Side-chain variants of a nanobody against a bacterial exonuclease domain-containing protein

A binder at this site faces two kinds of chemistry side by side: a cluster of carboxylates, which are costly to strip of water, and a helix with exposed nonpolar side chains, with loops bordering both. The target is a bacterial exonuclease domain-containing protein, and the binder is a 118-residue nanobody.

Target sequence: MRYTTDIVIIDLEASCPPEDEGDNSIERSSIIEIGAVRLDRRSLAEVGSFSELVRPEDYPIVPFITGITGITPDMVRDKDTFDQVGGRFLEWYGPRNKAIIAAFGAYYDIPLLRKECARYGLDFRGSIAGGAFDIRAVATVWLAANDHRTSGLTLGSILDKMGIGDRFTAHRAVEDARAAAAVLQMHHLGHALD

Starting nanobody: EVQLVESGGGLVQPGGSLTLSCAASGFTFSDANLAWYRQAPGKKRELVAGVFLKAKPRYMDSVKGRFTISRDNAKNSVYLQMNSLRAEDTAVYYCAAFQYKPGNKFYWGQGTLVTVSS

The predicted pose of the binder on its target:
């Protein structure tokens, strides 16, 4: 099989102001971790990864965010801000025509990444085209084709139905990106590619 | 279709105990982060206790040692055991569920009133 480009699957972890607990507004969220894997356009094998924590500038990481993400204030205290980490991510991602971006729940992660890039003057469009590709939609198609329920879709429950749920547990953003990549790999090949 | 239904609120004397329950439906419960919040009149809603996928349970400082959050994935339920109750614990208590990561939708129950009065 052959995709036109490599596929970069991302997963973002974010914080929000303490008064916004229970609100997932992109405008008020700040990225605190970027995880990504690159899949080869032909084999769908993982050929690269990115994993960095980001020091938030607007709000401290509160216990609620630590509970959701596993990221503590201490873990990010000495890390670079998004200006630097986002820049390294776009450099690692490469120019527009070499990859397409994907995520599980792309409707949140992609606009959040775009907003944060714009905030810091980073050239999002020099790397990431206007299209994105949602792993949740891939999962829905696979579940329906294999006579599984398509409601209540979480990444963990989907992986369980694919028979690979025990490979993935609560983990860092790059491991979540790798888990989302596994949905695509299982959909296309029925076997792992090594 | 997501529903969170709290129960177990009521009137209790200081030093008493109460167990709050929250029955959930419409989502994959075992993959959700779960919490109890409370709101007293004229005050902000505040996190009381949370049981999280990526961290140990957390409690606000004033309830540590008195309150216990627990979850039962088989019954799609989360509980708050409240012991040694004080007048300052008087509030409407809300069950909350939020899936997998911070950008996902946050769901609230309707609330259950706890009144601690001598």
């Amino acid at each position: 099989m052959r995709y036109t480009t490599d596929i970069v699957i991302i997963d973002l972890e974010a914080s929000c102001p303490p008064e916004d607990e229970g609100d997932n507004s992109i405008e008020r969220s700040s990225i605190i971790e970027i995880g990504a894997v690159r899949l080869d356009r032909r084999s769908l094998a993982e050929v690269g990864s990115f994993s960095e924590l980001v020091r938030p500038e607007d709000y401290p990481i509160v216990p609620f965010i630590t509970g959701i993400t596993g990221i503590t204030p201490d873990m990010v205290r000495d890390k670079d801000t998004f200006d630097q980490v986002g820049g390294r991510f776009l450099e690692w991602y490469g120019p527009r025509n070499k990859a397409i971006i994907a995520a599980f729940g792309a409707y949140y992660d992609i606009p959040l990444l775009r907003k944060e890039c714009a905030r810091y003057g980073l050239d999002f469009r020099g790397s990431i085209a206007g299209g994105a590709f949602d792993i949740r939609a891939v999962a829905t198609v696979w579940l329906a084709a294999n006579d599984h329920r398509t409601s209540g879709l979480t990444l963990g429950s989907i992986l369980d139905k694919m028979g690979i749920g025990d490979r993935f547990t609560a983990h860092r953003a790059v491991e979540d990106a790798r888990a989302a990549a596994a949905v695509l790999q299982m959909h296309h090949l029925g076997h792992a590619l090594d | 279709e997501v529903q969170l239904v709290e129960s177990g609120g009521g009137l209790v004397q200081p030093g008493g105990s109460l167990t709050l329950s929250c029955a959930a439906s419409g989502f994959t419960f075992s993959d959700a982060n779960l919490a109890w919040y409370r709101q007293a009149p004229g005050k902000k809603r505040e996190l009381v206790a949370g049981v999280f996928l990526k961290a140990k349970p957390r409690y606000m400082d004033s309830v540590k040692g008195r309150f216990t959050i627990s979850r039962d994935n088989a019954k799609n339920s989360v509980y708050l055991q409240m012991n040694s109750l004080r007048a300052e614990d008087t509030a409407v208590y809300y069950c909350a569920a939020f899936q997998y990561k911070p950008g996902n939708k946050f769901y609230w129950g309707q609330g259950t009133l706890v009144t601690v009065s001598s």

Numbering runs sequentially along each chain and follows no antibody scheme. All structures and binding changes are a model's predictions, not measurements. Each mutant is made from, and compared with, the best design so far, called the incumbent.

K101->W replaces a CDR3 lysine that forms salt bridges with target D11 and D109. The mutation is predicted to impair binding, and the starting design remains the incumbent. The mutant cannot be placed reliably on the target, but a bulky, neutral indole is presumably a poor substitute for a positive charge between carboxylates.

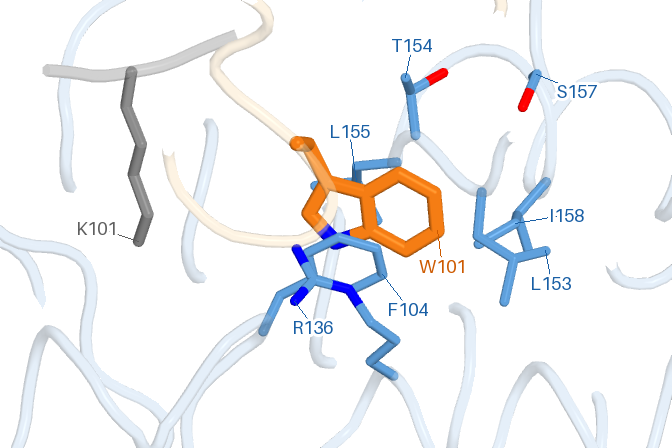
K101->W laid onto the earlier design's pose, with the old side chain gray, the new one orange and target residues, including F104, R136 and T154, blue. The close-ups each come from a single predicted structure, whose polar contacts are dashed; the text counts only contacts that most of the models share.

K54->Y + N104->D alters two loops. In CDR2, K54 pairs with target E13, lies against T69 and G70 and hydrogen-bonds to the H171 backbone; in CDR3, the backbone of N104 bonds to target N24. Predicted affinity decreases, and no dependable binding geometry emerges. Both mutations make the nanobody more negative, which may suit an acidic site badly.

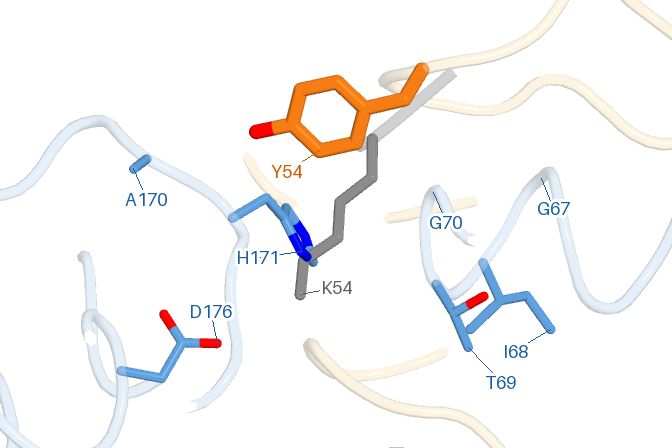
K54->Y with target T69, G70, H171 and D176.

A55->T enlarges a CDR2 alanine resting on target G67. This mutant is a far better predicted binder and becomes the incumbent. Threonine keeps the contact and adds a hydrogen bond to the G67 backbone, while binder A35 gains contact with target F64, and framework L47 with P63 and F64. Glycine leaves its main chain accessible, so a short hydroxyl-bearing side chain plausibly secures CDR2 against the helix, outweighing losses such as the bond from binder N104 to target N24.

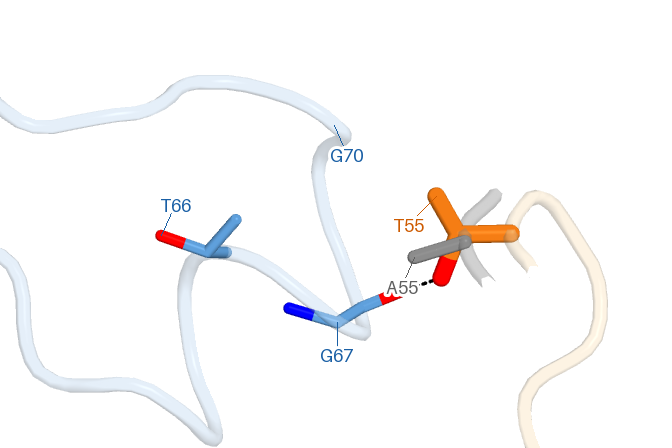
A55->T beside target T66, G67 and G70.

F52->Y + K101->G + F106->T changes the CDR2 ring covering target F64, G67 and I68, the lysine bridging target D11 and D109, and a CDR3 ring touching target P18 and F64. Predicted affinity decreases sharply. The model finds no convincing arrangement for the complex. Losing both the charge and the CDR3 ring is a likely cause, though the individual effects are not separated.

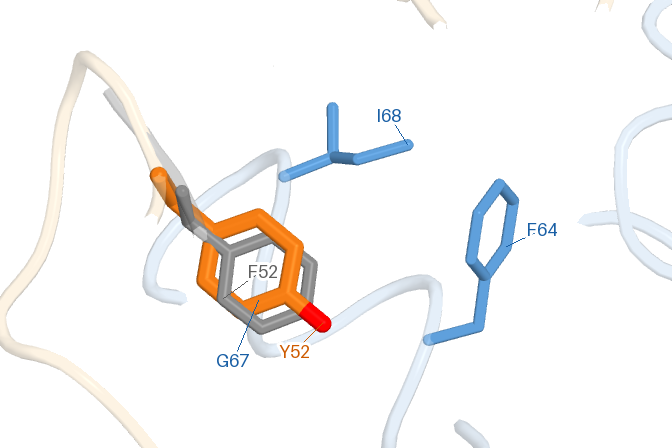
F52->Y with target F64, G67 and I68.

A35->E + R58->E puts glutamates where A35 of CDR1 meets target F64 and R58 of CDR2 meets target T66. The pair is predicted to impair binding severely. The mutant's placement is uncertain, but burying a carboxylate against phenylalanine should be costly, and the added negative charge may also be repelled by the site.

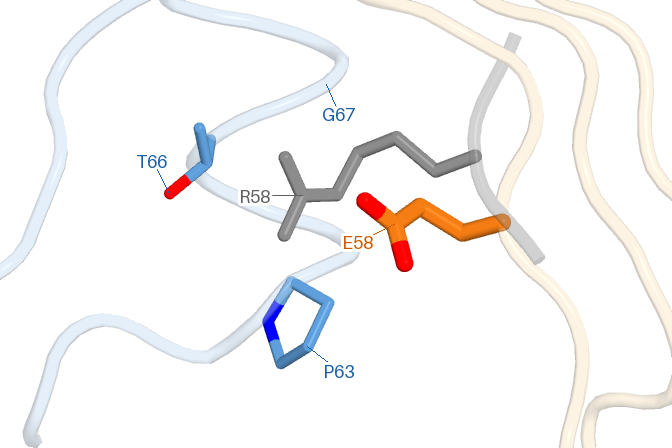
R58->E near target P63, T66 and G67.

T55->H + F106->L exchanges the threonine bonded to target G67 and the ring lying on target P18 and F64. The result is a much poorer predicted binder. The nanobody adopts a different orientation, with H55 bonding to target E13 and D176, and L106 touching target E21, G22 and F64. Histidine may be too large for the close approach to G67, although the leucine could share responsibility.

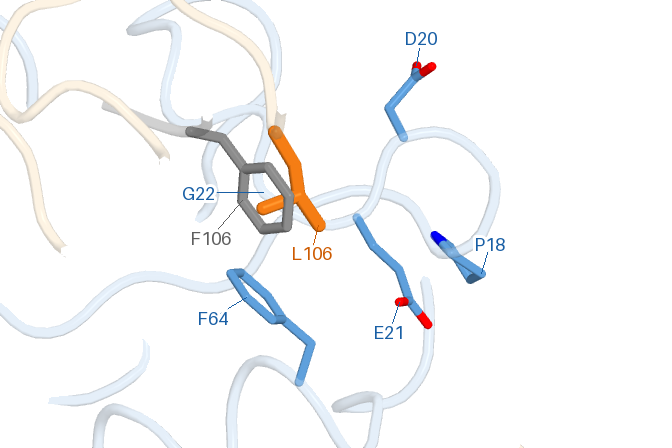
F106->L among target P18, E21, G22 and F64.

N104->T replaces a CDR3 asparagine that, in the incumbent, lies against target Y108 and hydrogen-bonds to it. Predicted affinity is essentially unchanged, and the mutation is not kept. T104 bonds through its backbone to target N24, while binder P102 takes up contact with Y108. The loop appears to trade one set of interactions for another of similar worth.

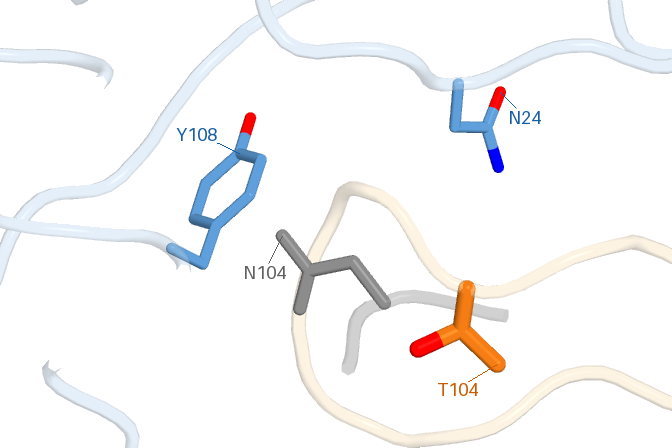
N104->T with target N24 and Y108.

P102->I + N104->V changes the same asparagine along with a CDR3 proline that sits against target Y107 and R136. Predicted affinity increases greatly, making this the incumbent. V104 forms a main-chain hydrogen bond with the backbone of target N24 and touches S25, whereas I102 only grazes Y107 and R136. Nearby, binder Y100 gains a bond to the target A14 backbone, and the K101 backbone gains one to target Y107. Removing proline's constraint may let the loop settle more favorably, but neither mutation is tested alone.

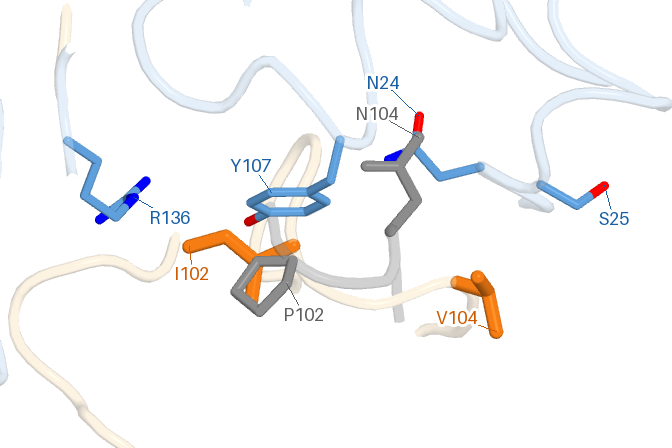
P102->I + N104->V, with the old binder laid onto the new pose, beside target N24, S25, Y107 and R136.

F52->N substitutes a small amide for the CDR2 ring spanning target F64, G67 and I68. It is predicted to impair binding greatly. No trustworthy complex is obtained; the likely explanation is that asparagine is too short and polar to cover this nonpolar face of the helix.

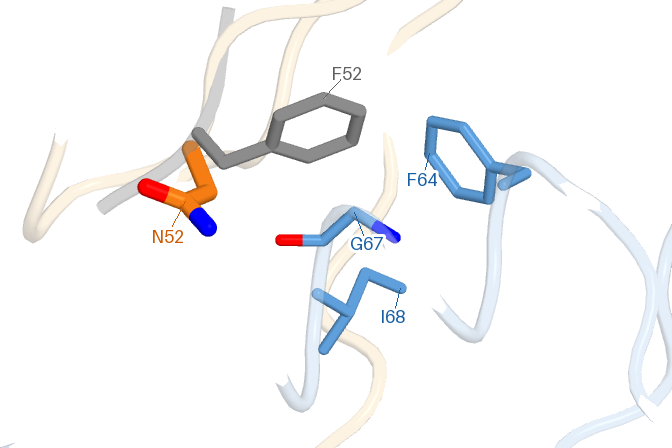
F52->N laid onto the earlier design's pose, with target F64, G67 and I68.

Y100->R + K101->R + F106->P reworks CDR3. Y100 bonds to target E13 and the A14 backbone and touches I68 and T69; K101 engages target D11, D109, L12, Y107 and Y108; F106 rests on target G22 and F64. This mutant is a far poorer predicted binder. The nanobody shifts, leaving R100 just brushing target I68 and R101 just brushing target F104, while P106 retains only G22. The arginines form no salt bridges, suggesting that positive charge must also fit, although proline may itself distort the loop.

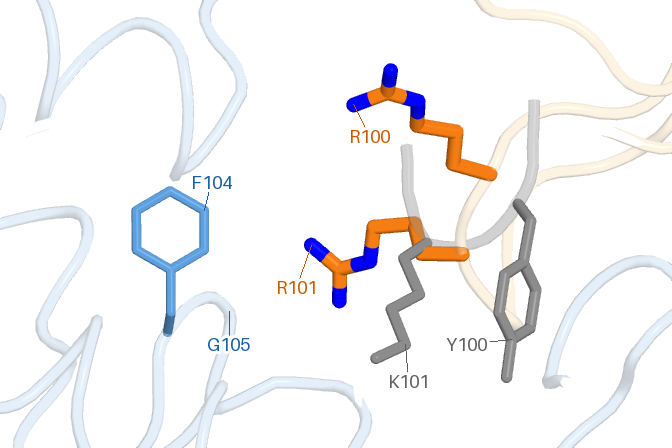
Y100->R + K101->R, with the old binder laid onto the new pose, near target F104 and G105.

D31->T + K56->G + V104->N involves a CDR1 aspartate that scarcely reaches target T154, a CDR2 lysine with no consistent partner, and the valine beside target N24 and S25. The combination is predicted to improve binding and is carried forward. T31 meets target G152, G56 remains without a partner, and the restored N104 touches target N24 and bonds to Y108. Binder K54 also gains contacts with target T69 and H171. Removing a carboxylate near an acidic site may help, as may a more flexible CDR2, but the credit cannot be divided.

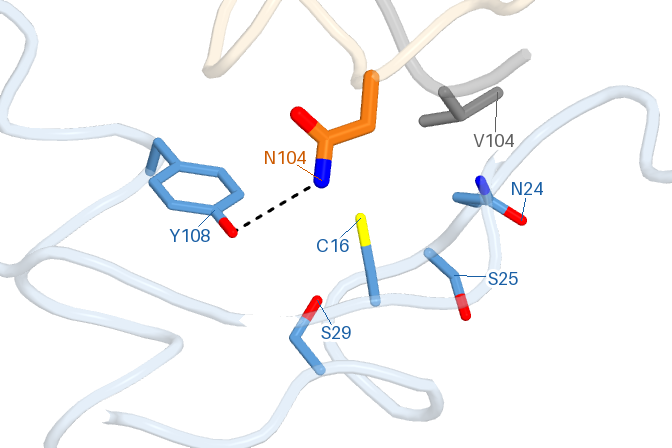
V104->N with target N24, S25 and Y108.

N33->W places a large ring at a CDR1 position adjoining target I68. Predicted affinity decreases. Tryptophan reaches both F64 and I68, but binder F52 loses its hold on F64 and G67, and K54 loses target T69. The indole seems to crowd a neighbor that already covers this surface well.

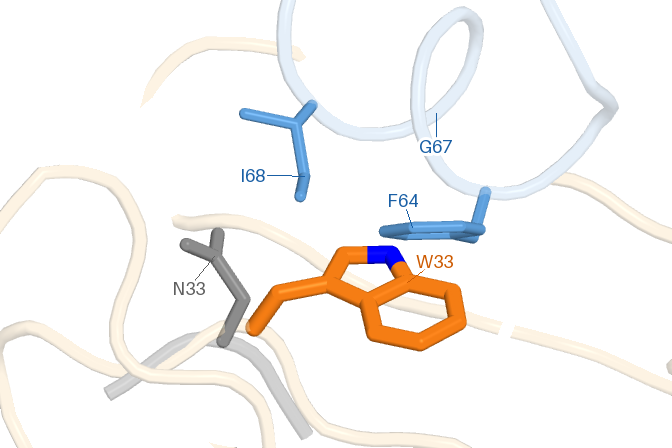
N33->W beside target F64, G67 and I68.

L53->N + F106->Y adds polarity at a CDR2 leucine that skims target T154 and at the ring against target P18 and F64. The mutant is a poorer predicted binder. Both new residues keep the same partners, while framework Y37 loses its packing against target E19 and T31 gains target L153. These contacts do not clearly explain the result.

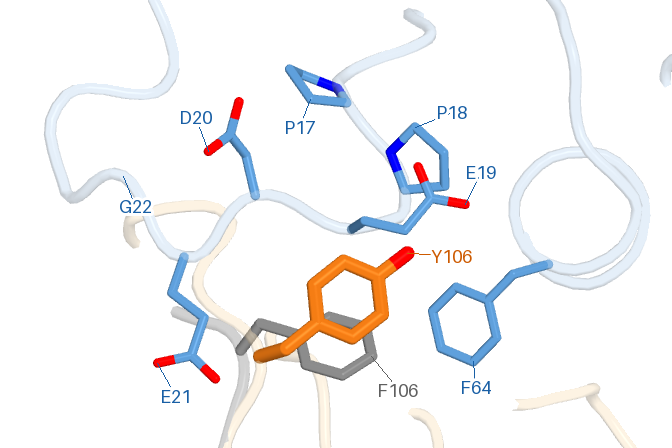
F106->Y with target P18, E19, G22 and F64.

F52->Y + F98->A + Q99->E alters the ring over target F64, G67 and I68, a CDR3 ring touching target P18, F64 and I68, and an adjacent glutamine that makes no lasting contact. Together they are predicted to impair binding. Y52 keeps its partners and E99 has none, but A98 reaches only F64, and binder Y100 and N104 lose their bonds to target A14 and Y108, respectively. Lost packing at position 98 may loosen CDR3, and the extra negative charge could contribute.

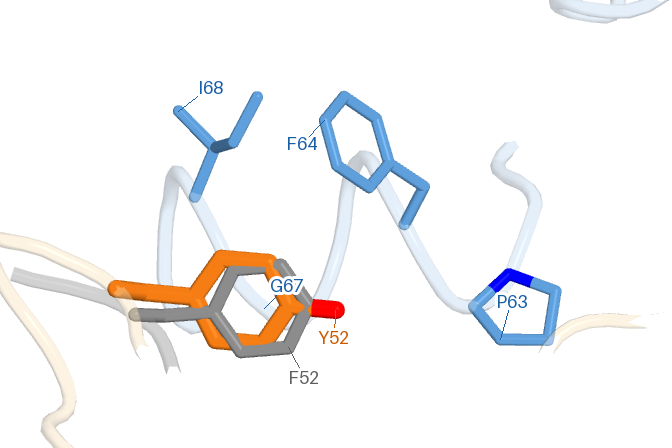
F52->Y in the triple mutant, with target P63, F64, G67 and I68.

F52->Y alone adds a hydroxyl to that same ring over the target helix. Predicted affinity stays about the same, and the incumbent retains phenylalanine. Tyrosine still covers target F64, G67 and I68, so the ring appears to be what matters. The predicted losses in the two earlier mutants containing Y52 therefore probably stem from the accompanying mutations.

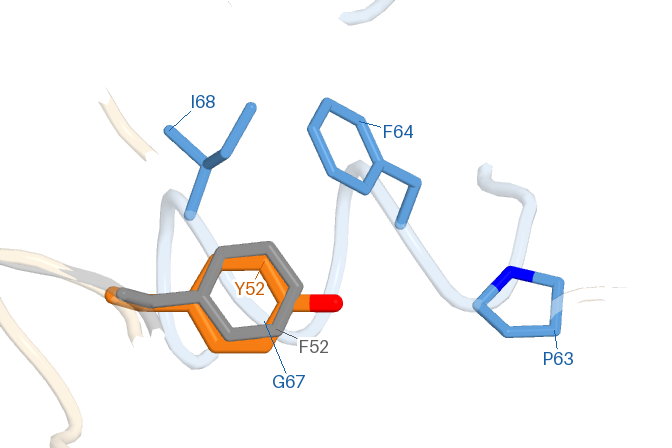
F52->Y alone, with target P63, F64, G67 and I68.

K54->L + N104->P removes a lysine that now forms salt bridges with target E13 and D176, bonds to H171 and touches T69, together with the asparagine against target N24 and Y108. Predicted affinity decreases steeply. L54 makes only packing contacts, with target I68 and T69, and P104 forms a backbone bond to target N24. Leaving the carboxylates without their lysine is a plausible cause, although a stiffened CDR3 cannot be excluded.

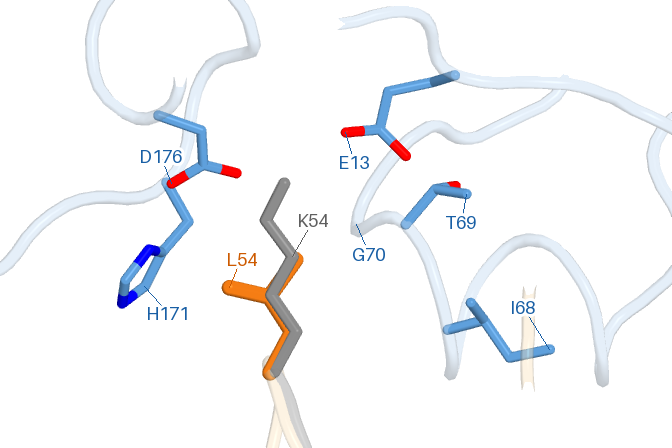
K54->L with target E13, I68, T69, H171 and D176.

The best design overall carries D31->T + A55->T + K56->G + P102->I, with position 104 back at its original asparagine. It is a far better predicted binder than the starting nanobody, and its interface is modelled with confidence.

Final nanobody: EVQLVESGGGLVQPGGSLTLSCAASGFTFSTANLAWYRQAPGKKRELVAGVFLKTGPRYMDSVKGRFTISRDNAKNSVYLQMNSLRAEDTAVYYCAAFQYKIGNKFYWGQGTLVTVSS

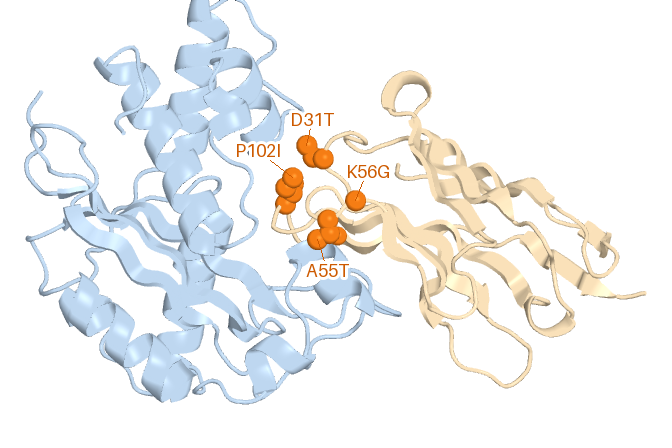
The whole final complex, with the target pale blue, the binder pale orange and side chains that differ from the start as orange spheres.

At the target's acidic cluster, the predictions favor two binder lysines: K54 for E13 and D176, and K101 for D11 and D109, with Y100 hydrogen-bonding alongside. Over target F64 and I68 they favor an aromatic cover, with phenylalanine or tyrosine at binder position 52, supported by F98 and F106, though the evidence for those two comes only from combined mutations. Small residues at binder positions 33 and 35 appear to leave these rings room. Threonine at position 55, bonded to the target G67 backbone, gives the clearest predicted gain from a single mutation. Binder position 104 is more permissive, accommodating asparagine, threonine or valine, while T31, G56 and I102 are supported only in combination.

The predictions disfavor replacing either lysine, adding carboxylates near the helix, shrinking the aromatic residues or crowding them with a bulky neighbor. New contacts appear useful only when they leave the salt bridges and the packing on the helix intact.